# Fitting a nanobody to phosphoribosyl-ATP pyrophosphatase

The surface this nanobody covers on phosphoribosyl-ATP pyrophosphatase is mostly helical and rich in acidic side chains, with scattered basic residues and a patch of aliphatic and aromatic ones. Short stretches of loop complete the site.

Target sequence: MSEEHAEQRSENVLDELAAVIADRQAELPEDSYTASLFTHEKGENAVLEKIGEESTEVVLAAKDDDDALVAESADLVYHLLVLLAMEDVSLDELRAELRERR

Starting nanobody: QLQLVESGGGLVQPGGSLRLSCEASGFTLSTVDIYWYRQAPGKQRELVAFITRLGRTDYADSVKGRFTISRDNAKNTVYLQMNSLRPEDTAIYYCVTEDTRGLDIQLYWGKGTPVTVSS

A model of the two together, with the target as the first chain:
Amino acid sequence: MSEEHAEQRSENVLDELAAVIADRQAELPEDSYTASLFTHEKGENAVLEKIGEESTEVVLAAKDDDDALVAESADLVYHLLVLLAMEDVSLDELRAELRERR
Amino acid sequence: QLQLVESGGGLVQPGGSLRLSCEASGFTLSTVDIYWYRQAPGKQRELVAFITRLGRTDYADSVKGRFTISRDNAKNTVYLQMNSLRPEDTAIYYCVTEDTRGLDIQLYWGKGTPVTVSS
């Protein structure tokens, strides 16, 4: 295995998160918050509402409390990745879009 | 340590009312989203209502118009006012919050408070 693969794995926490989300989507374990988003009676709207809420929290944290900004940004990213999983959009597709804008 | 303690459950006749309380220790309830879940015997847990840090509330279709969630920050407590109770509302009711201290978001559950609706 190349040194490149080892570095990417150790530094690529967003890929780790995407993998955890995919696992929850496939296994739907009881008592999992992530699984509950995939099985919610409101369907995808549950995640869309969370994205709106977390976006608002990011804005408020930026204005009022910088200790919360990183945490709220992480929550927003997390829920975005759940939405992408629901739509069968991979993190690599997101990267490809950004690379095309270079 | 994070702890959620529910109270206020009991036996009530159909059409009656109960108010459940969820008191937190080890953190401030206004800084987290709080969920009420319930679990009837032999069934999976289901979401009943929630209140967000911003104060937005939402309800399962089965309880809309009958249940009201609210927050009292001075008492560090969240309430579930349950009106027009039906036998199908019989369950153990849990106060739940999110814990983001891991890569995956976890749920922290209170001990539960039983509600029985029967004539």

Numbering runs sequentially along each chain rather than by an antibody scheme. All structures and outcomes here are computed, and none has been confirmed by experiment. Each candidate is made from, and compared with, the current lead, meaning the best design so far.

## The CDR2 and CDR3 footprints

The first candidate carries R53K/I105P. In the binder's CDR2, R53 forms salt bridges with target E54, E57 and E72, while I105 in CDR3 rests against target Y33 and Y78. The pair is predicted to bind better and becomes the current lead. K53 keeps the bridges to E54 and E72. P105 stays against the tyrosines and adds a main-chain hydrogen bond to Y33, and binder L107 gains another to target D31. Proline may hold the loop in a shape suited to this pairing, though neither swap can be credited alone.

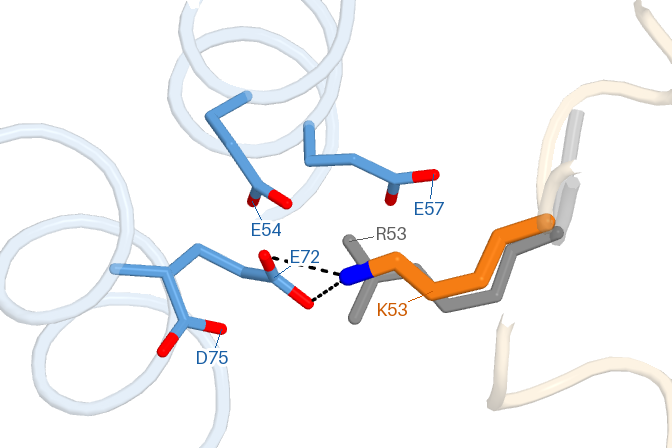
R53K is shown with the old side chain in gray, the new one in orange, and target E54, E57, E72 and D75 in blue. These views use one predicted model apiece and draw its polar contacts as dashes; the text counts only contacts that most of the models share.

Q106P alters the next CDR3 residue, which only grazes target D31, S32 and Y33. Predicted binding is much weaker. P106 still brushes D31 and Y33, and binder E98 loses its salt bridge to target K50. These changes explain little, so the cost may lie in restricting the backbone at this position.

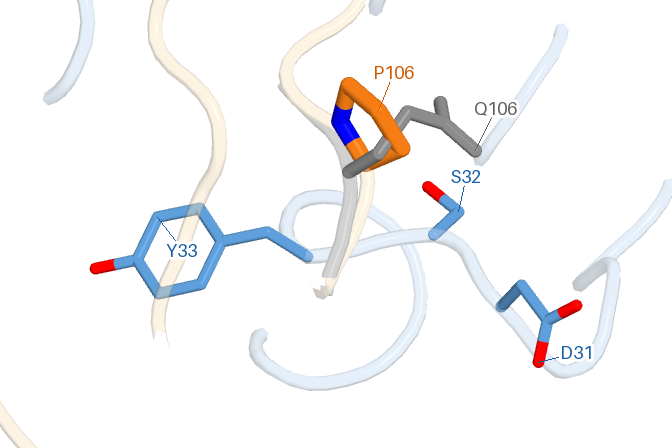
Q106P appears beside target D31, S32 and Y33.

P105L replaces the proline that touches target Y33 and Y78 and bonds to the Y33 backbone. This candidate is predicted to bind far worse. Leucine still reaches both rings, but the main-chain bonds from binder positions 105 and 107 disappear. Hydrophobic contact alone seems insufficient without the backbone pairing.

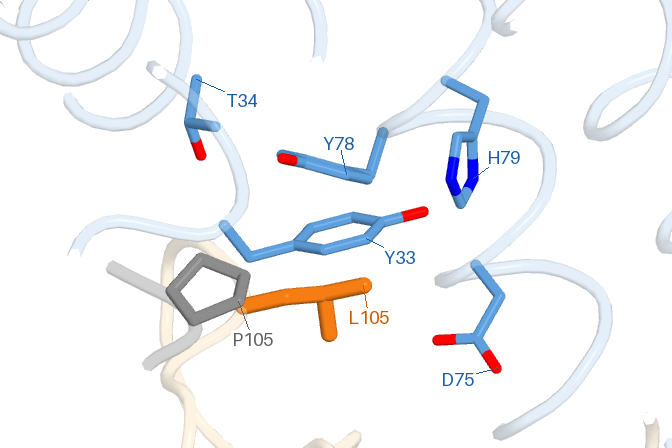
P105L is drawn with target Y33, T34, D75, Y78 and H79.

In CDR2, L54Y changes a leucine lying across target E53, T56 and E57. Predicted binding is weaker. Tyrosine misses T56, and the losses nearby include the hydrogen bond from binder T52 to target E53. The larger ring probably fits this helical surface less closely.

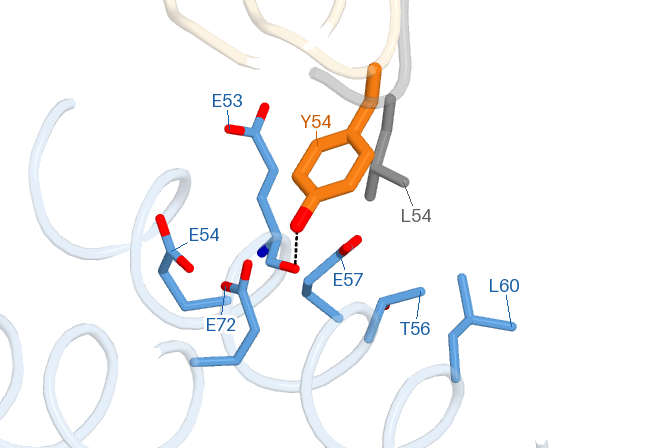
L54Y is shown among target residues including E53, T56 and E57.

E98K/P105I changes two CDR3 residues that touch target Y33. E98 also pairs with target K50, and P105 meets target Y78. Predicted binding is about the same, so the current lead stays. K98 remains against Y33 despite the like charge of K50 nearby, and I105 retains both the ring contacts and the backbone bond. Keeping that bond may be why isoleucine is tolerated here.

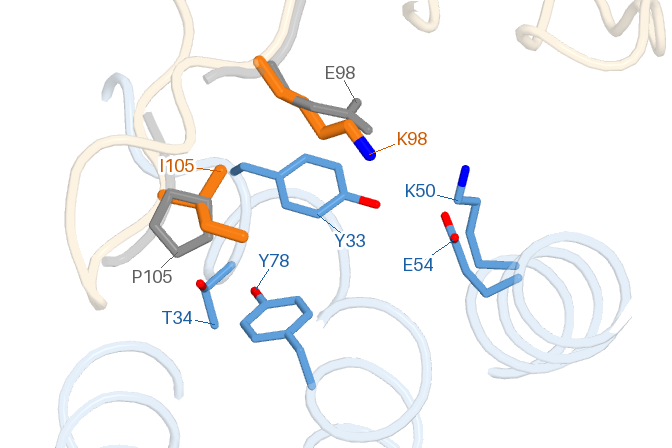
E98K/P105I appears with target Y33, T34, K50, E54 and Y78.

L54R/P105I replaces the leucine on target E53, T56 and E57 along with the proline on target Y33 and Y78. The combination is predicted to bind worse. R54 gains a salt bridge to E57 and touches target L60, but binder T52 loses its hydrogen bond and I105 lacks the backbone bond to Y33. The new charge pair apparently cannot offset the losses, for which either swap could be responsible.

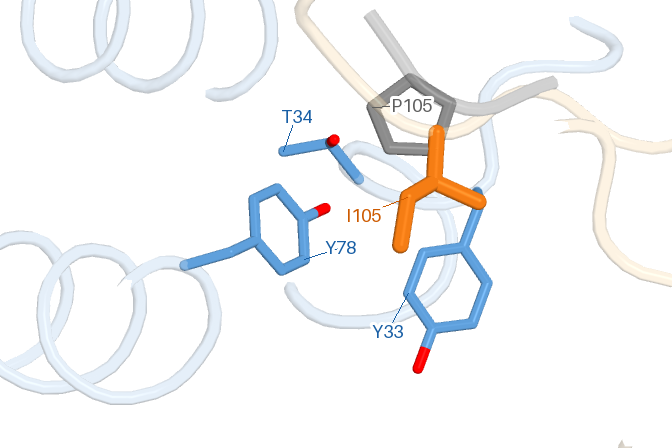
The P105I swap is drawn against target Y33, T34 and Y78.

## Charged side chains and the acidic helix

R56K/D104W involves both loops. Binder R56 forms salt bridges with target E49 and E53, while binder D104 touches target V20 and pairs with R24. Predicted binding is far weaker. The nanobody cannot be placed reliably, so no new contacts can be read. Trading a small acid for a bulky ring may be costly, but the shorter reach of lysine could also matter.

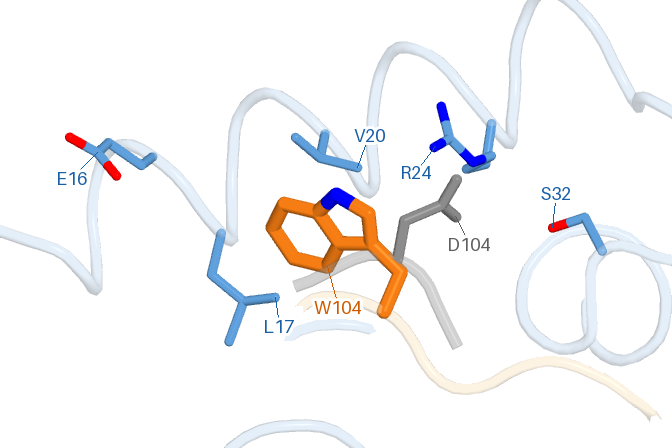
D104W is shown near target E16, L17, V20, R24 and S32.

D58R reverses the charge of a CDR2 residue that pairs with target K42 and sits near the like-charged E49. The result is predicted to bind worse. R58 now bridges to E49, but the K42 pair is gone and binder R56 loses its own bridge to E49. The arginine seems merely to take over its neighbor's partner.

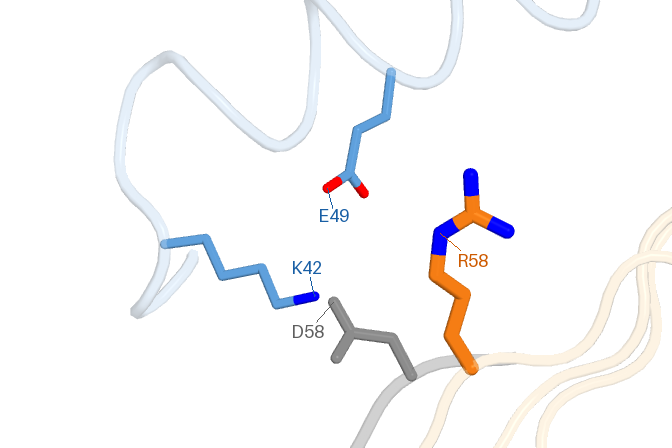
D58R appears with target K42 and E49.

L54K/D104W swaps the leucine covering target E53, T56 and E57 and the aspartate beside target V20 and R24. Predicted binding is much weaker, and the model yields no trustworthy arrangement of the complex. Both candidates containing W104 behave this way, which casts suspicion on it without isolating its effect.

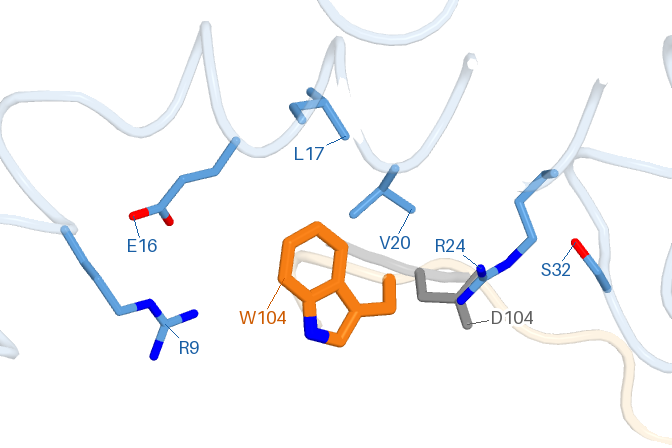
D104W is drawn with target R9, E16, L17, V20, R24 and S32.

L54G removes the side chain that lies on target E53, T56 and E57. This candidate is predicted to bind worse. Glycine makes only glancing contact with E57, and the bridge from binder E98 to target K50 is also lost. Leucine probably helps by covering the nonpolar portions of these side chains, since even glutamate offers methylene groups to pack against.

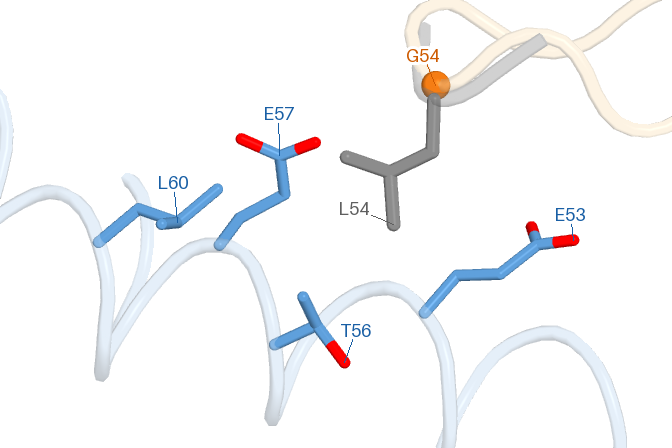
L54G is shown facing target E53, T56, E57 and L60.

## The Y33 patch and its surroundings

E98K, now alone, replaces the glutamate that touches target Y33 and pairs with K50. Predicted binding is essentially unchanged, and the swap is not kept. Lysine preserves the Y33 contact without the salt bridge, suggesting that this bridge contributes little and that its loss does not explain the earlier declines.

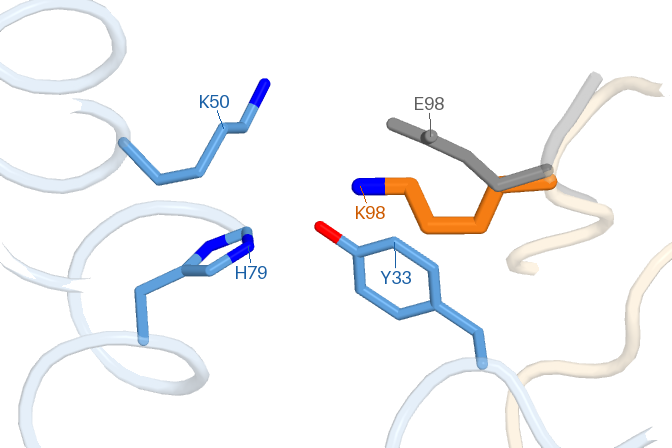
E98K appears beside target Y33, K50 and H79.

I34M/G102S changes a residue in CDR1 and another in CDR3, neither in consistent contact with the target. The pair is predicted to bind better and joins R53K/I105P in the current lead. Neither new residue makes a steady contact, so the contacts do not explain the gain. Altered internal packing or a less flexible CDR3 is possible.

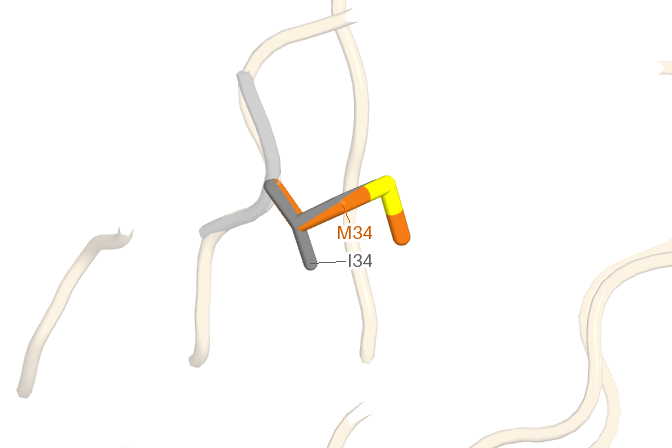
I34M is shown with no target residue close enough to draw.

D104R reverses the charge of the CDR3 residue that rests on target V20 and pairs with R24. Predicted binding is weaker. Arginine keeps the V20 contact but puts a positive charge beside R24. Replacing attraction with repulsion likely outweighs a new contact between binder T100 and target Y33.

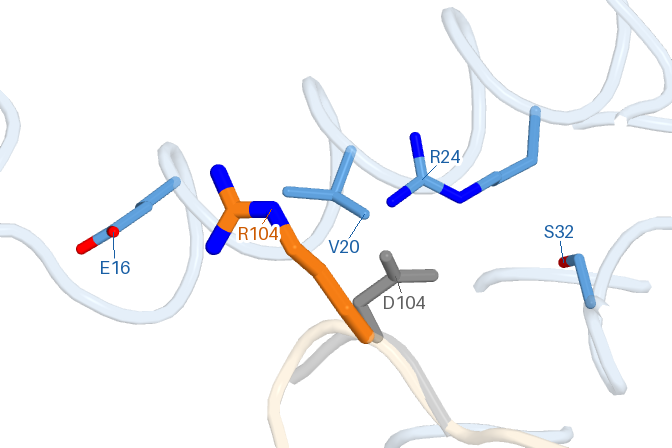
D104R is drawn with target E16, V20, R24 and S32.

P105I by itself restores the starting residue where proline meets target Y33 and Y78. It is predicted to bind far worse. Isoleucine touches both rings but loses the backbone bond to Y33, as leucine does. The tolerated E98K/P105I candidate, built on the earlier lead, keeps that bond. Proline therefore seems to favor a backbone arrangement that isoleucine achieves only in some settings.

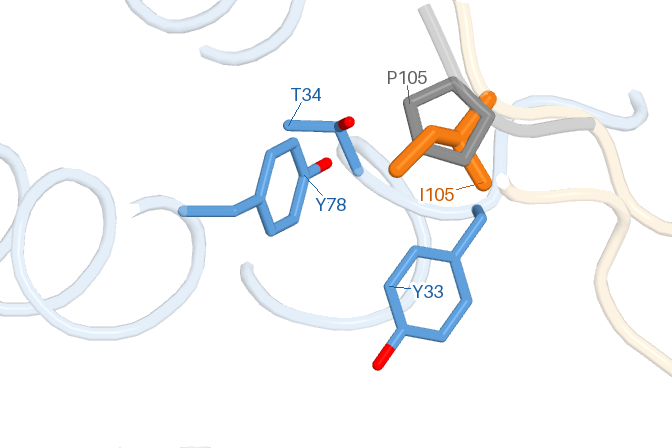
P105I appears against target Y33, T34 and Y78.

Y35L/D104P changes a CDR1 tyrosine that skims target Y33 and the aspartate beside target V20 and R24. Predicted binding is much weaker. L35 has no lasting contact, and P104 keeps V20 but cannot form the salt bridge. Although binder E98 gains a hydrogen bond to Y33, the main-chain bonds from binder P105 and L107 vanish. Consecutive prolines may distort CDR3, but Y35L could share the blame.

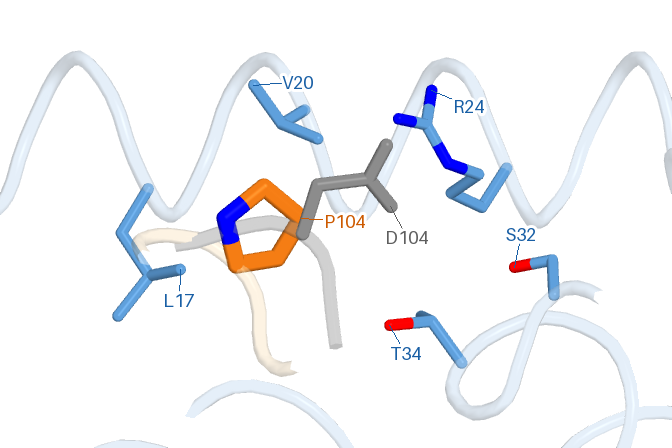
D104P is shown with target L17, V20, R24, S32 and T34.

## Across the three CDRs

L54R/R56G alters the leucine on target E53, T56 and E57 and the arginine paired with target E49 and E53. The candidate is predicted to bind worse. R54 again bridges to E57 and touches L60, while G56 makes no stable contact. Binder T52 loses its hydrogen bond, and framework R45 loses its bridge to target D31. A positive charge at 54 appears a poor substitute for the original arrangement.

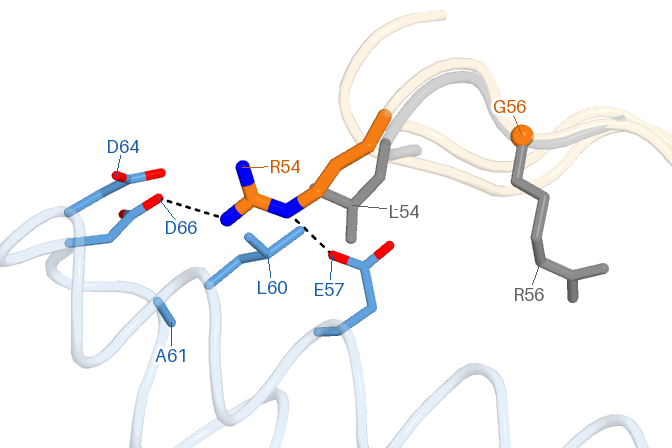
L54R/R56G is drawn with the old binder laid onto the new pose, near target E57, L60, A61, D64 and D66.

R56G/P105I replaces the same arginine, the partner of target E49 and E53, together with the proline on target Y33 and Y78. Predicted binding is far weaker, with no dependable placement of the binder. P105I alone is already very costly in this lead, so the share due to R56G is unclear.

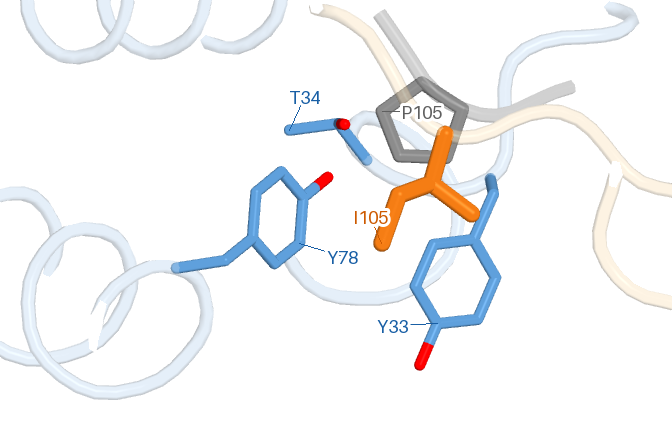
The P105I swap appears beside target Y33, T34 and Y78.

E98P returns to the CDR3 glutamate that touches target Y33 and pairs with K50. Predicted binding is stronger, and this candidate becomes the current lead. Proline keeps the Y33 contact and gives up the salt bridge. Because lysine also removes the acid but brings no gain, the benefit plausibly comes from proline's shape or its restraint of the loop's base.

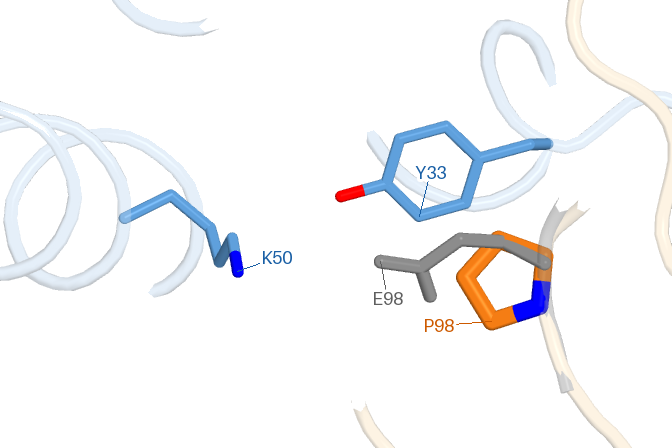
E98P is shown with target Y33 and K50.

D33R/L103Y changes the CDR1 aspartate paired with target K50 and the CDR3 leucine nestled against target V13, E16 and L17. This pair is predicted to bind far worse, and the modelled complex is too uncertain to show contacts. Repulsion from K50 and crowding by the tyrosine are both plausible, but they cannot be separated.

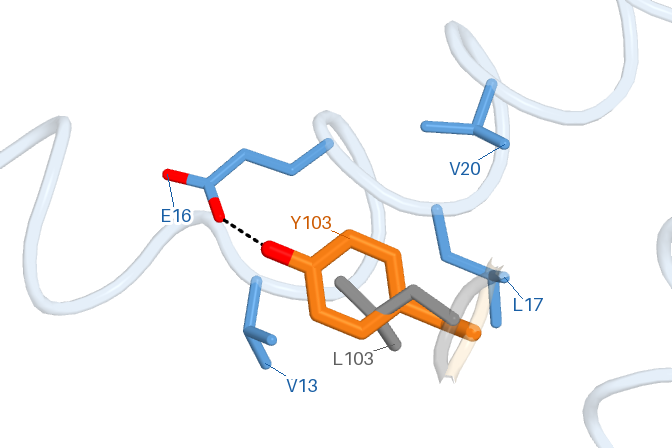
L103Y is drawn with target V13, E16, L17 and V20.

## The whole interface

The best design overall carries I34M/R53K/E98P/G102S/I105P. It is predicted to bind far better than the starting nanobody, and its interface is modelled with confidence.

Final sequence: QLQLVESGGGLVQPGGSLRLSCEASGFTLSTVDMYWYRQAPGKQRELVAFITKLGRTDYADSVKGRFTISRDNAKNTVYLQMNSLRPEDTAIYYCVTPDTRSLDPQLYWGKGTPVTVSS

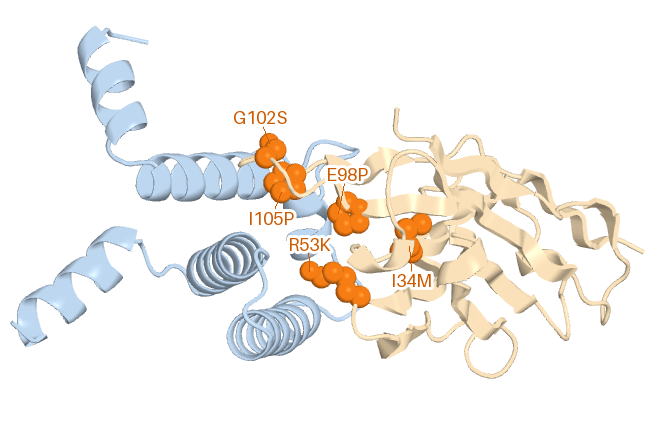
The final complex shows the target in pale blue and the binder in pale orange, with side chains that differ from the start as orange spheres.

The predictions favor a CDR3 whose backbone pairs with target D31 and Y33 through binder L107 and P105. Proline suits position 105, against target Y33 and Y78, and position 98, where a salt bridge appears dispensable. Aspartate at 104 complements target R24, and binder L103 covers target V13 and L17, though it is never varied alone. M34 and S102 are favored as a pair, without steady contacts.

On the acidic helix, the predictions prefer leucine at binder position 54 to tyrosine or glycine. Around it, the favored design has T52 hydrogen-bonded to target E53, basic K53 facing target E72, and basic R56 facing target E49 and E53. The binder acids D33 and D58 meet target K50 and K42, respectively.

The swaps to avoid, by these predictions, are charge reversal at 58 or 104, proline at 106, and replacements at 105 that lose the backbone bond. Tryptophan or proline at 104, a basic residue at 54, replacement of R56, and D33R/L103Y are disfavored only on the evidence of combined swaps. Overall, the target is predicted to reward a well-shaped CDR3, close aliphatic packing and locally matched charges more than added positive charge.